The target was the damage-inducible protein DinB from Bacillales.

Target sequence: MFTSRQEFIEEWKQESQATEKILQTLTDESLSQEIAPGYNYLGGLGWHITVALHTMLAQTGLNFQHPPHVETIPESASEIASDYRNTSDSMLKAIQEQWTEETLNETREFFGNEVPVHAVLRTLIQHQAHHRGQMTVLMRQAGLNVPGVYGPSKEEWANMHSLG

Starting minibinder: SNEQDRENRALIKQFARDLKKAGSRAEMKRVRKKYIAKLKKVYRKYPKKARRELKAAGKSKKEVAEGVKAARDKGPNAMLIITFIYREQ

All structures were computed rather than measured, and each outcome reflects how the predicted interface was rated.

## Variant 1: R9K+P76F

With R9K+P76F, the modelled interface improved greatly. In the binder's third helix, Pro76 had only grazed the target's His66 and Val70, whereas Phe76 lay against both and against Pro67. In the first helix, Lys9 kept the salt bridge that arginine had made to target Glu109 and added packing there.

An aromatic ring offers the target's loop more surface, and removing proline may also steady the helix, but neither change was tested alone. Both were carried forward in the best design so far.

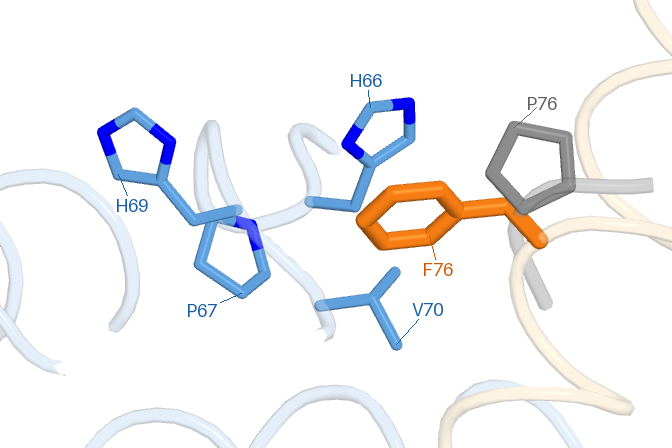
P76F beside target His66, Pro67, His69 and Val70, with the old side chain in gray, the new one in orange and target residues in blue. In every panel, a dashed line is a polar contact in that particular model; a bond that most other predictions lack is treated as absent in the text.

## Variant 2: F76S+I81Y

F76S+I81Y scored about level with the best design so far. Ser76 retained contact with target His66 but lost Pro67 and Val70. Further along the third helix, Tyr81 met target Gln59 and Phe111, as isoleucine had. Either the ring at position 76 was dispensable or the tyrosine made up for its loss. Neither change was kept.

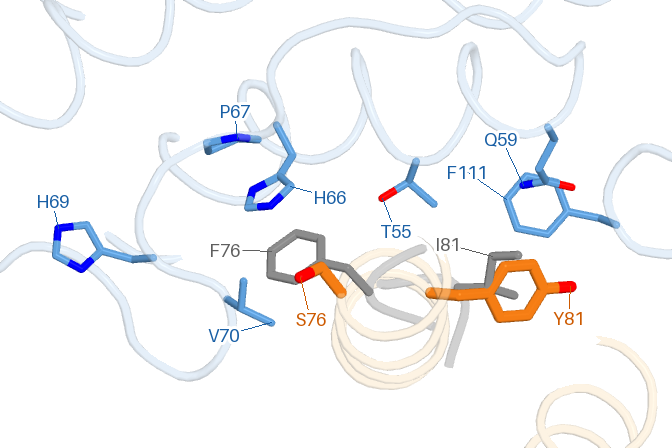
F76S+I81Y with target residues including Gln59, His66, Pro67, Val70 and Phe111.

## Variant 3: F84M

F84M was predicted to impair binding and was discarded. The binder's Phe84, in the third helix, occupied a largely hydrophobic site formed by target His48, Ala52, Thr55, Met56, Phe111 and His127. Methionine reached the same residues, so its partners alone did not explain the decline. A flat, rigid ring may suit this partly aromatic site better than a flexible chain does.

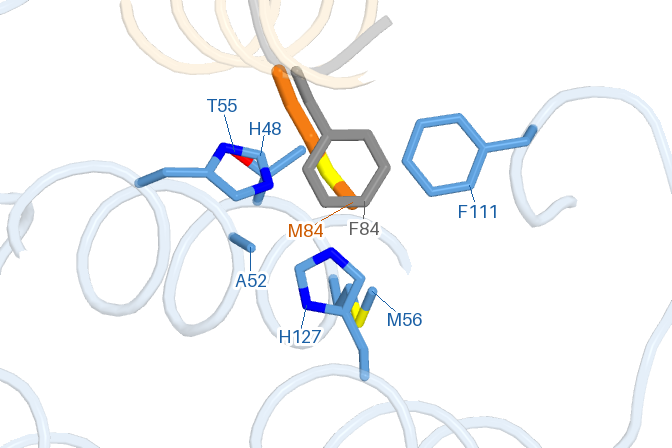
F84M among target His48, Ala52, Thr55, Met56, Phe111 and His127.

## Variant 4: L80P

L80P underperformed in silico, so leucine stayed. From the third helix, Leu80 had rested against target His54, Thr55 and Val70, and proline no longer reached His54. Nearby, binder Phe76 lost target Val70 and binder Phe84 lost target Thr55, although other contacts with Val70 appeared. Proline cannot donate a backbone hydrogen bond, and it plausibly distorted the helix that presented these side chains.

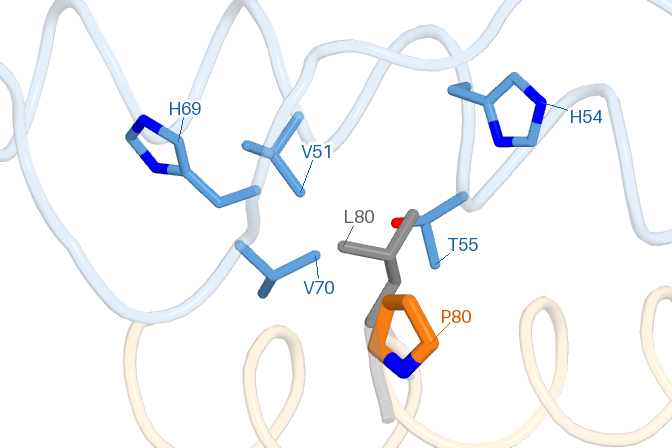
L80P near target Val51, His54, Thr55, His69 and Val70.

## Variant 5: E88N

The modelled interface deteriorated sharply with E88N, and the change was dropped. Near the end of the binder's third helix, Glu88 had formed hydrogen bonds to target His48, His127 and His131. Asn88 held on to His127 only. Asparagine is shorter and uncharged, which suggested that spanning this histidine cluster took glutamate's reach, its carboxylate, or both.

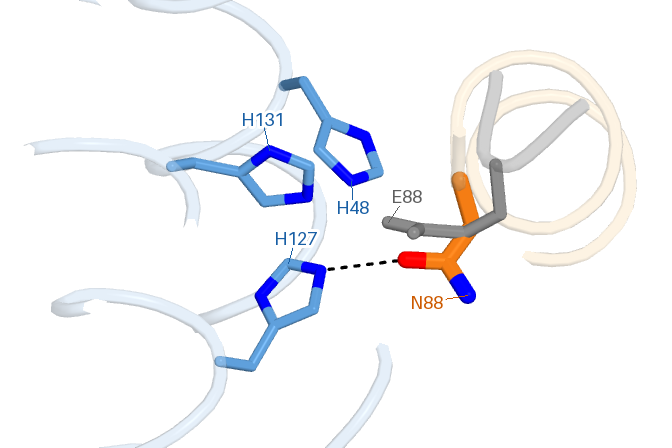
E88N with target His48, His127 and His131.

## Variant 6: R32V+N77E

R32V+N77E was predicted to be tolerated, with no clear gain, and was not adopted. Arg32, in the binder's second helix, had only brushed target Val70 and Glu71, and valine made no lasting contact. In the third helix, Glu77 sat against target Ala58 just as asparagine had. Little was lost at either position, which fitted the unchanged outcome.

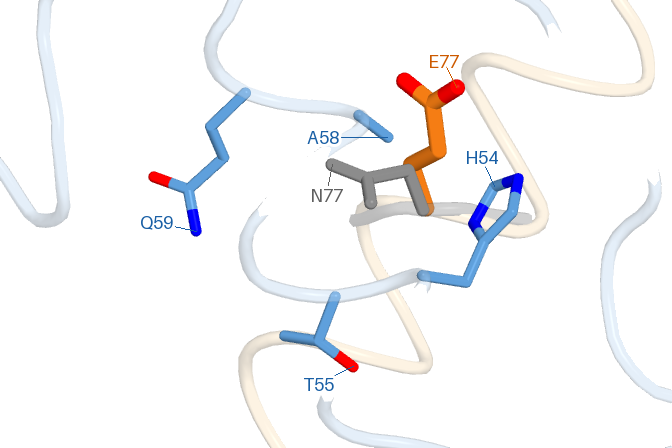
N77E near target His54, Thr55, Ala58 and Gln59.

## Variant 7: I81K

I81K performed about as well in silico as the best design so far, which retained isoleucine. Lys81 preserved the contacts with target Gln59 and Phe111. Lysine can pack with its hydrocarbon stem while leaving its charged tip in water. Together with the earlier tyrosine, this pointed to a partly exposed position with room for varied side chains.

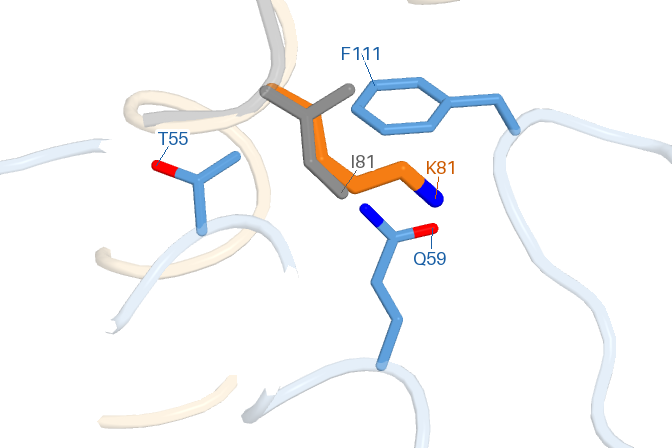
I81K beside target Thr55, Gln59 and Phe111.

## Variant 8: L80Y+F84I

L80Y+F84I scored far below the best design so far and was set aside. Binder Leu80 had touched target His54, Thr55 and Val70, while Phe84, a helical turn away, had filled the site around target Ala52 and Met56. The variant could not be placed reliably on the target, so its contacts were unknown. Enlarging one side chain while shrinking its neighbour may have spoiled the fit of that helix face.

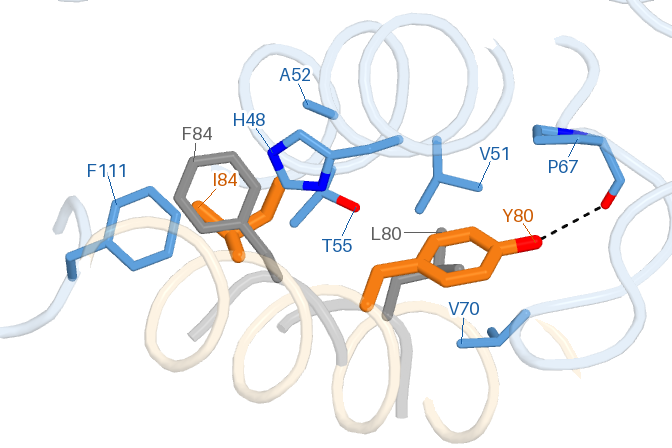
L80Y+F84I with target residues including His48, Val51, Thr55, Val70 and Phe111.

## Variant 9: L80V+R87E

L80V+R87E was predicted to be severely damaging and went no further. Valine shortened the side chain facing target His54, Thr55 and Val70, and it is less suited to helices than leucine. Glutamate reversed the charge of Arg87, which had leaned from the binder's third helix onto target His48 and Ile73. Either could have contributed, and the predicted arrangement was too uncertain to show new contacts.

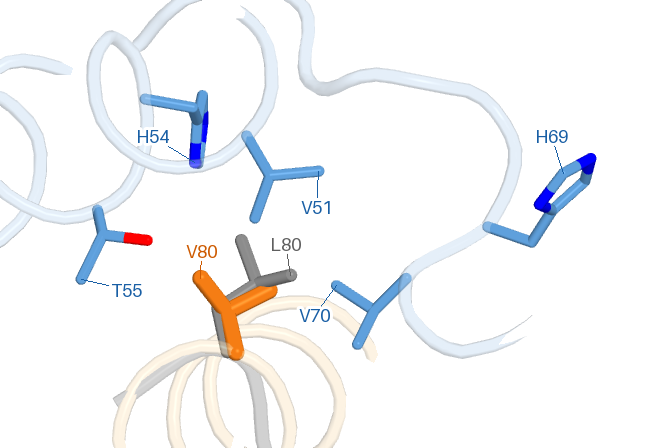
L80V near target Val51, His54, Thr55, His69 and Val70.

## Variant 10: N77M+E88D

N77M+E88D underperformed by a wide margin in silico and was rejected. Binder Asn77 had contacted target Ala58, and binder Glu88 had bonded to the histidine cluster, but no dependable binding geometry emerged for their replacements. Aspartate keeps glutamate's charge on a chain one carbon shorter. Insufficient reach would agree with the E88N result, although an effect of Met77 could not be excluded.

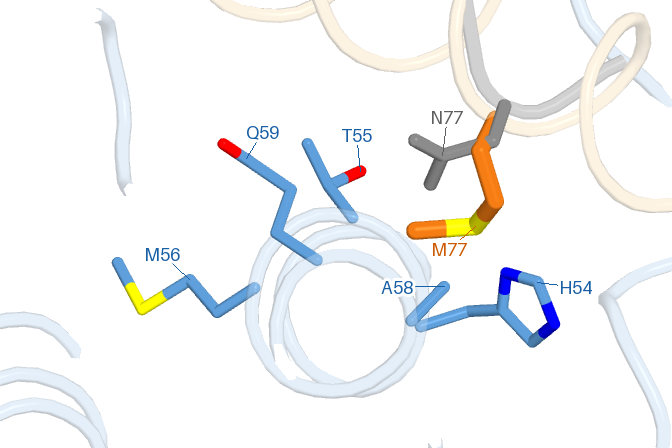
N77M, with the variant laid onto the earlier design's pose, near target His54, Thr55, Met56, Ala58 and Gln59.

## Variant 11: F76W+F84V

With F76W+F84V, the modelled interface neither improved nor deteriorated appreciably. Compared with phenylalanine, Trp76 extended its packing to target Pro68 and His69 and added hydrogen bonds to His66 and the backbone of Pro67. The smaller Val84 gave up target Met56 and His127 while picking up Val51.

A gain at the loop may have offset a loss in the hydrophobic site, though the effects were not separated. Both phenylalanines remained in the best design so far.

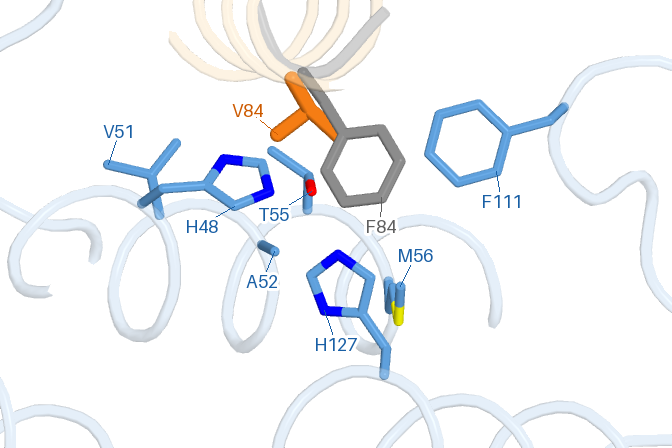
F84V among target His48, Val51, Ala52, Thr55, Met56, Phe111 and His127.

## Variant 12: K20A+K59L

K20A+K59L was predicted to be roughly neutral and was not carried forward. Lys20 lay in the binder's first helix and Lys59 in one of its loops. Neither position held a persistent contact with the target before or after, which probably explained why removing their charges mattered so little.

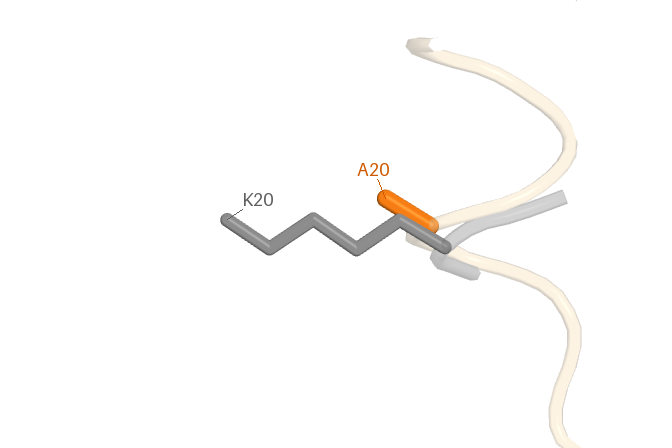
K20A, with no target residue close enough to be drawn.

## Variant 13: I36R+E88T

I36R+E88T was predicted to impair binding greatly and was discarded. Ile36, in the binder's second helix, had lain against target Glu71. Arginine might in principle pair with that acid, but the binder's placement was too doubtful to tell. Short, neutral threonine seemed unlikely to replace the bonds from binder Glu88 to target His48, His127 and His131, making it the likelier, though unproven, cause.

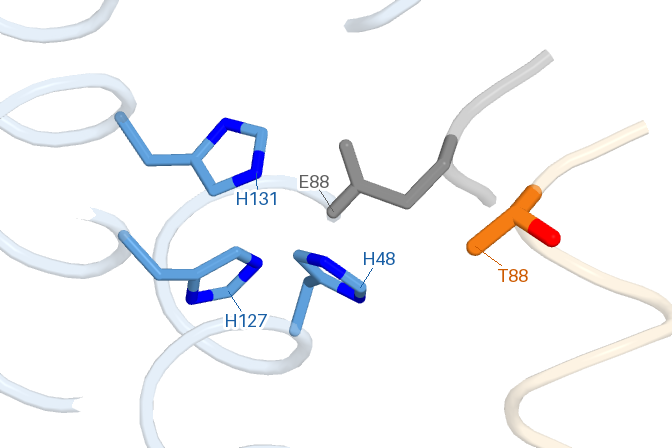
E88T with target His48, His127 and His131.

## Variant 14: N77Y

N77Y scored far below the best design so far and was not kept. Tyr77 maintained asparagine's contact with target Ala58 and added Gln59. However, binder Ile81 lost target Gln59 and Phe111, and binder Leu80 lost target Thr55. The bulky ring appeared to gain its own contact by crowding its neighbours away from theirs, a cost not seen with the slimmer glutamate.

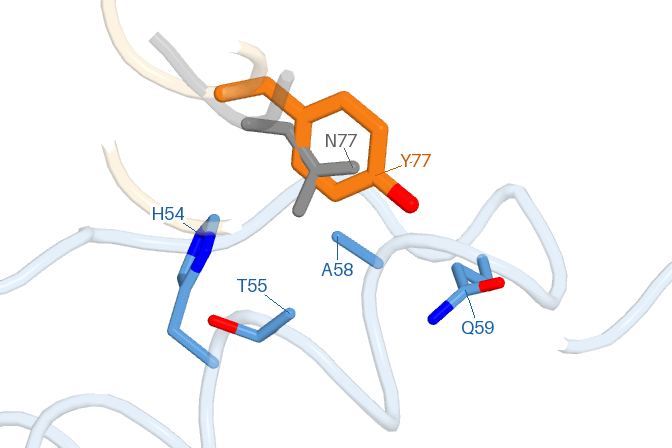
N77Y beside target His54, Thr55, Ala58 and Gln59.

## Variant 15: R87F

R87F outperformed the best design so far in silico and took its place. Arg87 had contacted target His48 and Ile73. Phe87 kept His48, left Ile73, and settled against Asn40, Gly44, Leu45 and His131 of the target. The ring probably matched the leucine and histidine surfaces better than a flexible, charged side chain. Because the change came alone, the improvement could be assigned to it.

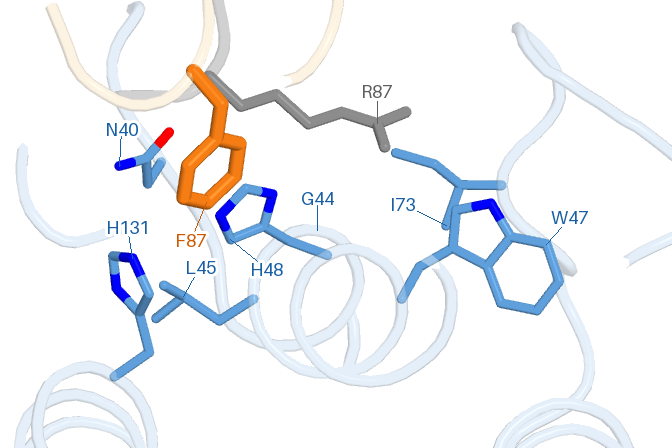
R87F among target Asn40, Gly44, Leu45, Trp47, His48, Ile73 and His131.

## Variant 16: N77Q+L80G

N77Q+L80G was predicted to be advantageous, and both changes entered the best design so far. Gln77 met target Ala58, as asparagine had. Gly80 surrendered leucine's packing against target His54, Thr55 and Val70, only skimming the latter two. Meanwhile, binder Phe76 gained target His54, and binder Thr83 gained target Val70.

Glycine usually destabilizes a helix, but here the vacated space may have let neighbouring side chains approach the target. How much each change contributed remained unresolved.

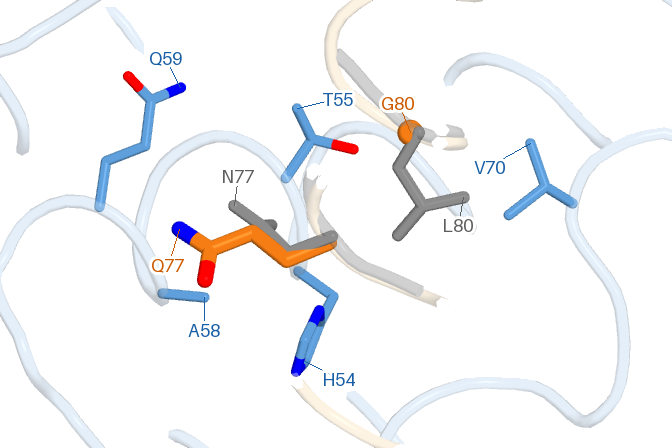
N77Q+L80G near target His54, Thr55, Ala58, Gln59 and Val70.

## Variant 17: F84R+F87D

After F84R+F87D, the modelled interface deteriorated greatly, and the pair was rejected. Arg84 still touched target Met56 and Phe111 and formed a hydrogen bond to His127, but lost His48, Ala52 and Thr55. Asp87 gave up target Asn40, Leu45 and His131 and bonded to His48, while binder Glu88 lost its own bond to that histidine. The new polar contacts probably could not repay the lost aromatic packing and the cost of burying charges.

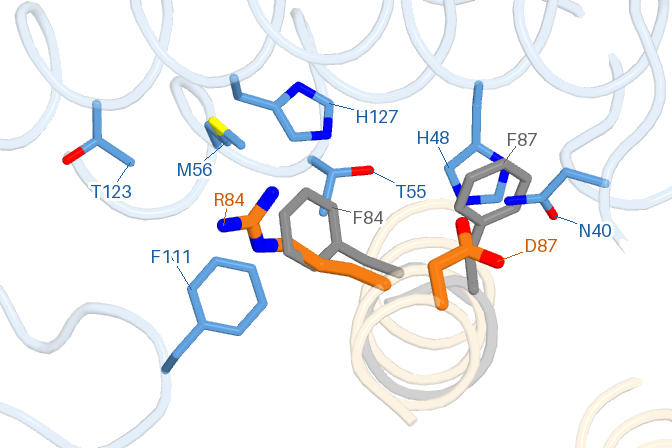
F84R+F87D with target residues including Asn40, His48, Met56, Phe111 and His127.

## The final design and what the target wants

The best design overall was variant 16, which carried R9K+P76F+N77Q+L80G+R87F. It scored far above the start, and its interface was predicted with confidence.

Final sequence: SNEQDRENKALIKQFARDLKKAGSRAEMKRVRKKYIAKLKKVYRKYPKKARRELKAAGKSKKEVAEGVKAARDKGFQAMGIITFIYFEQ

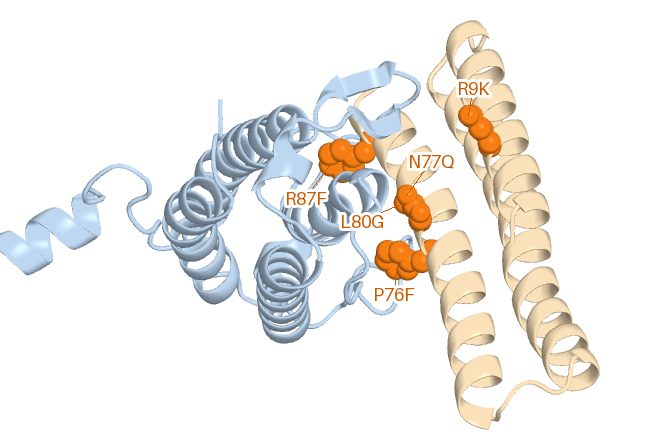
The whole final complex, with the target in pale blue, the binder in pale orange and side chains that differ from the start as orange spheres.

The predictions favored an interface carried by the binder's third helix. The clearest preferences were glutamate at position 88, reaching target His48, His127 and His131, and phenylalanine at 84 and 87, covering the sites around target Met56 and Leu45, respectively. Valine at 84 was tolerated in the company of Trp76.

The evidence was softer for an aromatic residue at binder position 76, against the target loop from His66 to Val70, and for Gln77 with Gly80, since these arose in paired changes. Binder position 81 accepted varied side chains able to lie against target Gln59 and Phe111. Outside this helix, binder Lys9 formed a salt bridge with target Glu109, binder Arg25 bonded to the backbone of target Gly38, and binder Ile36 rested on target Glu71.

The predictions argued against shortening Glu88, placing proline at 80 or tyrosine at 77, exchanging Phe84 for methionine, or replacing the rings at 84 and 87 together with charged side chains.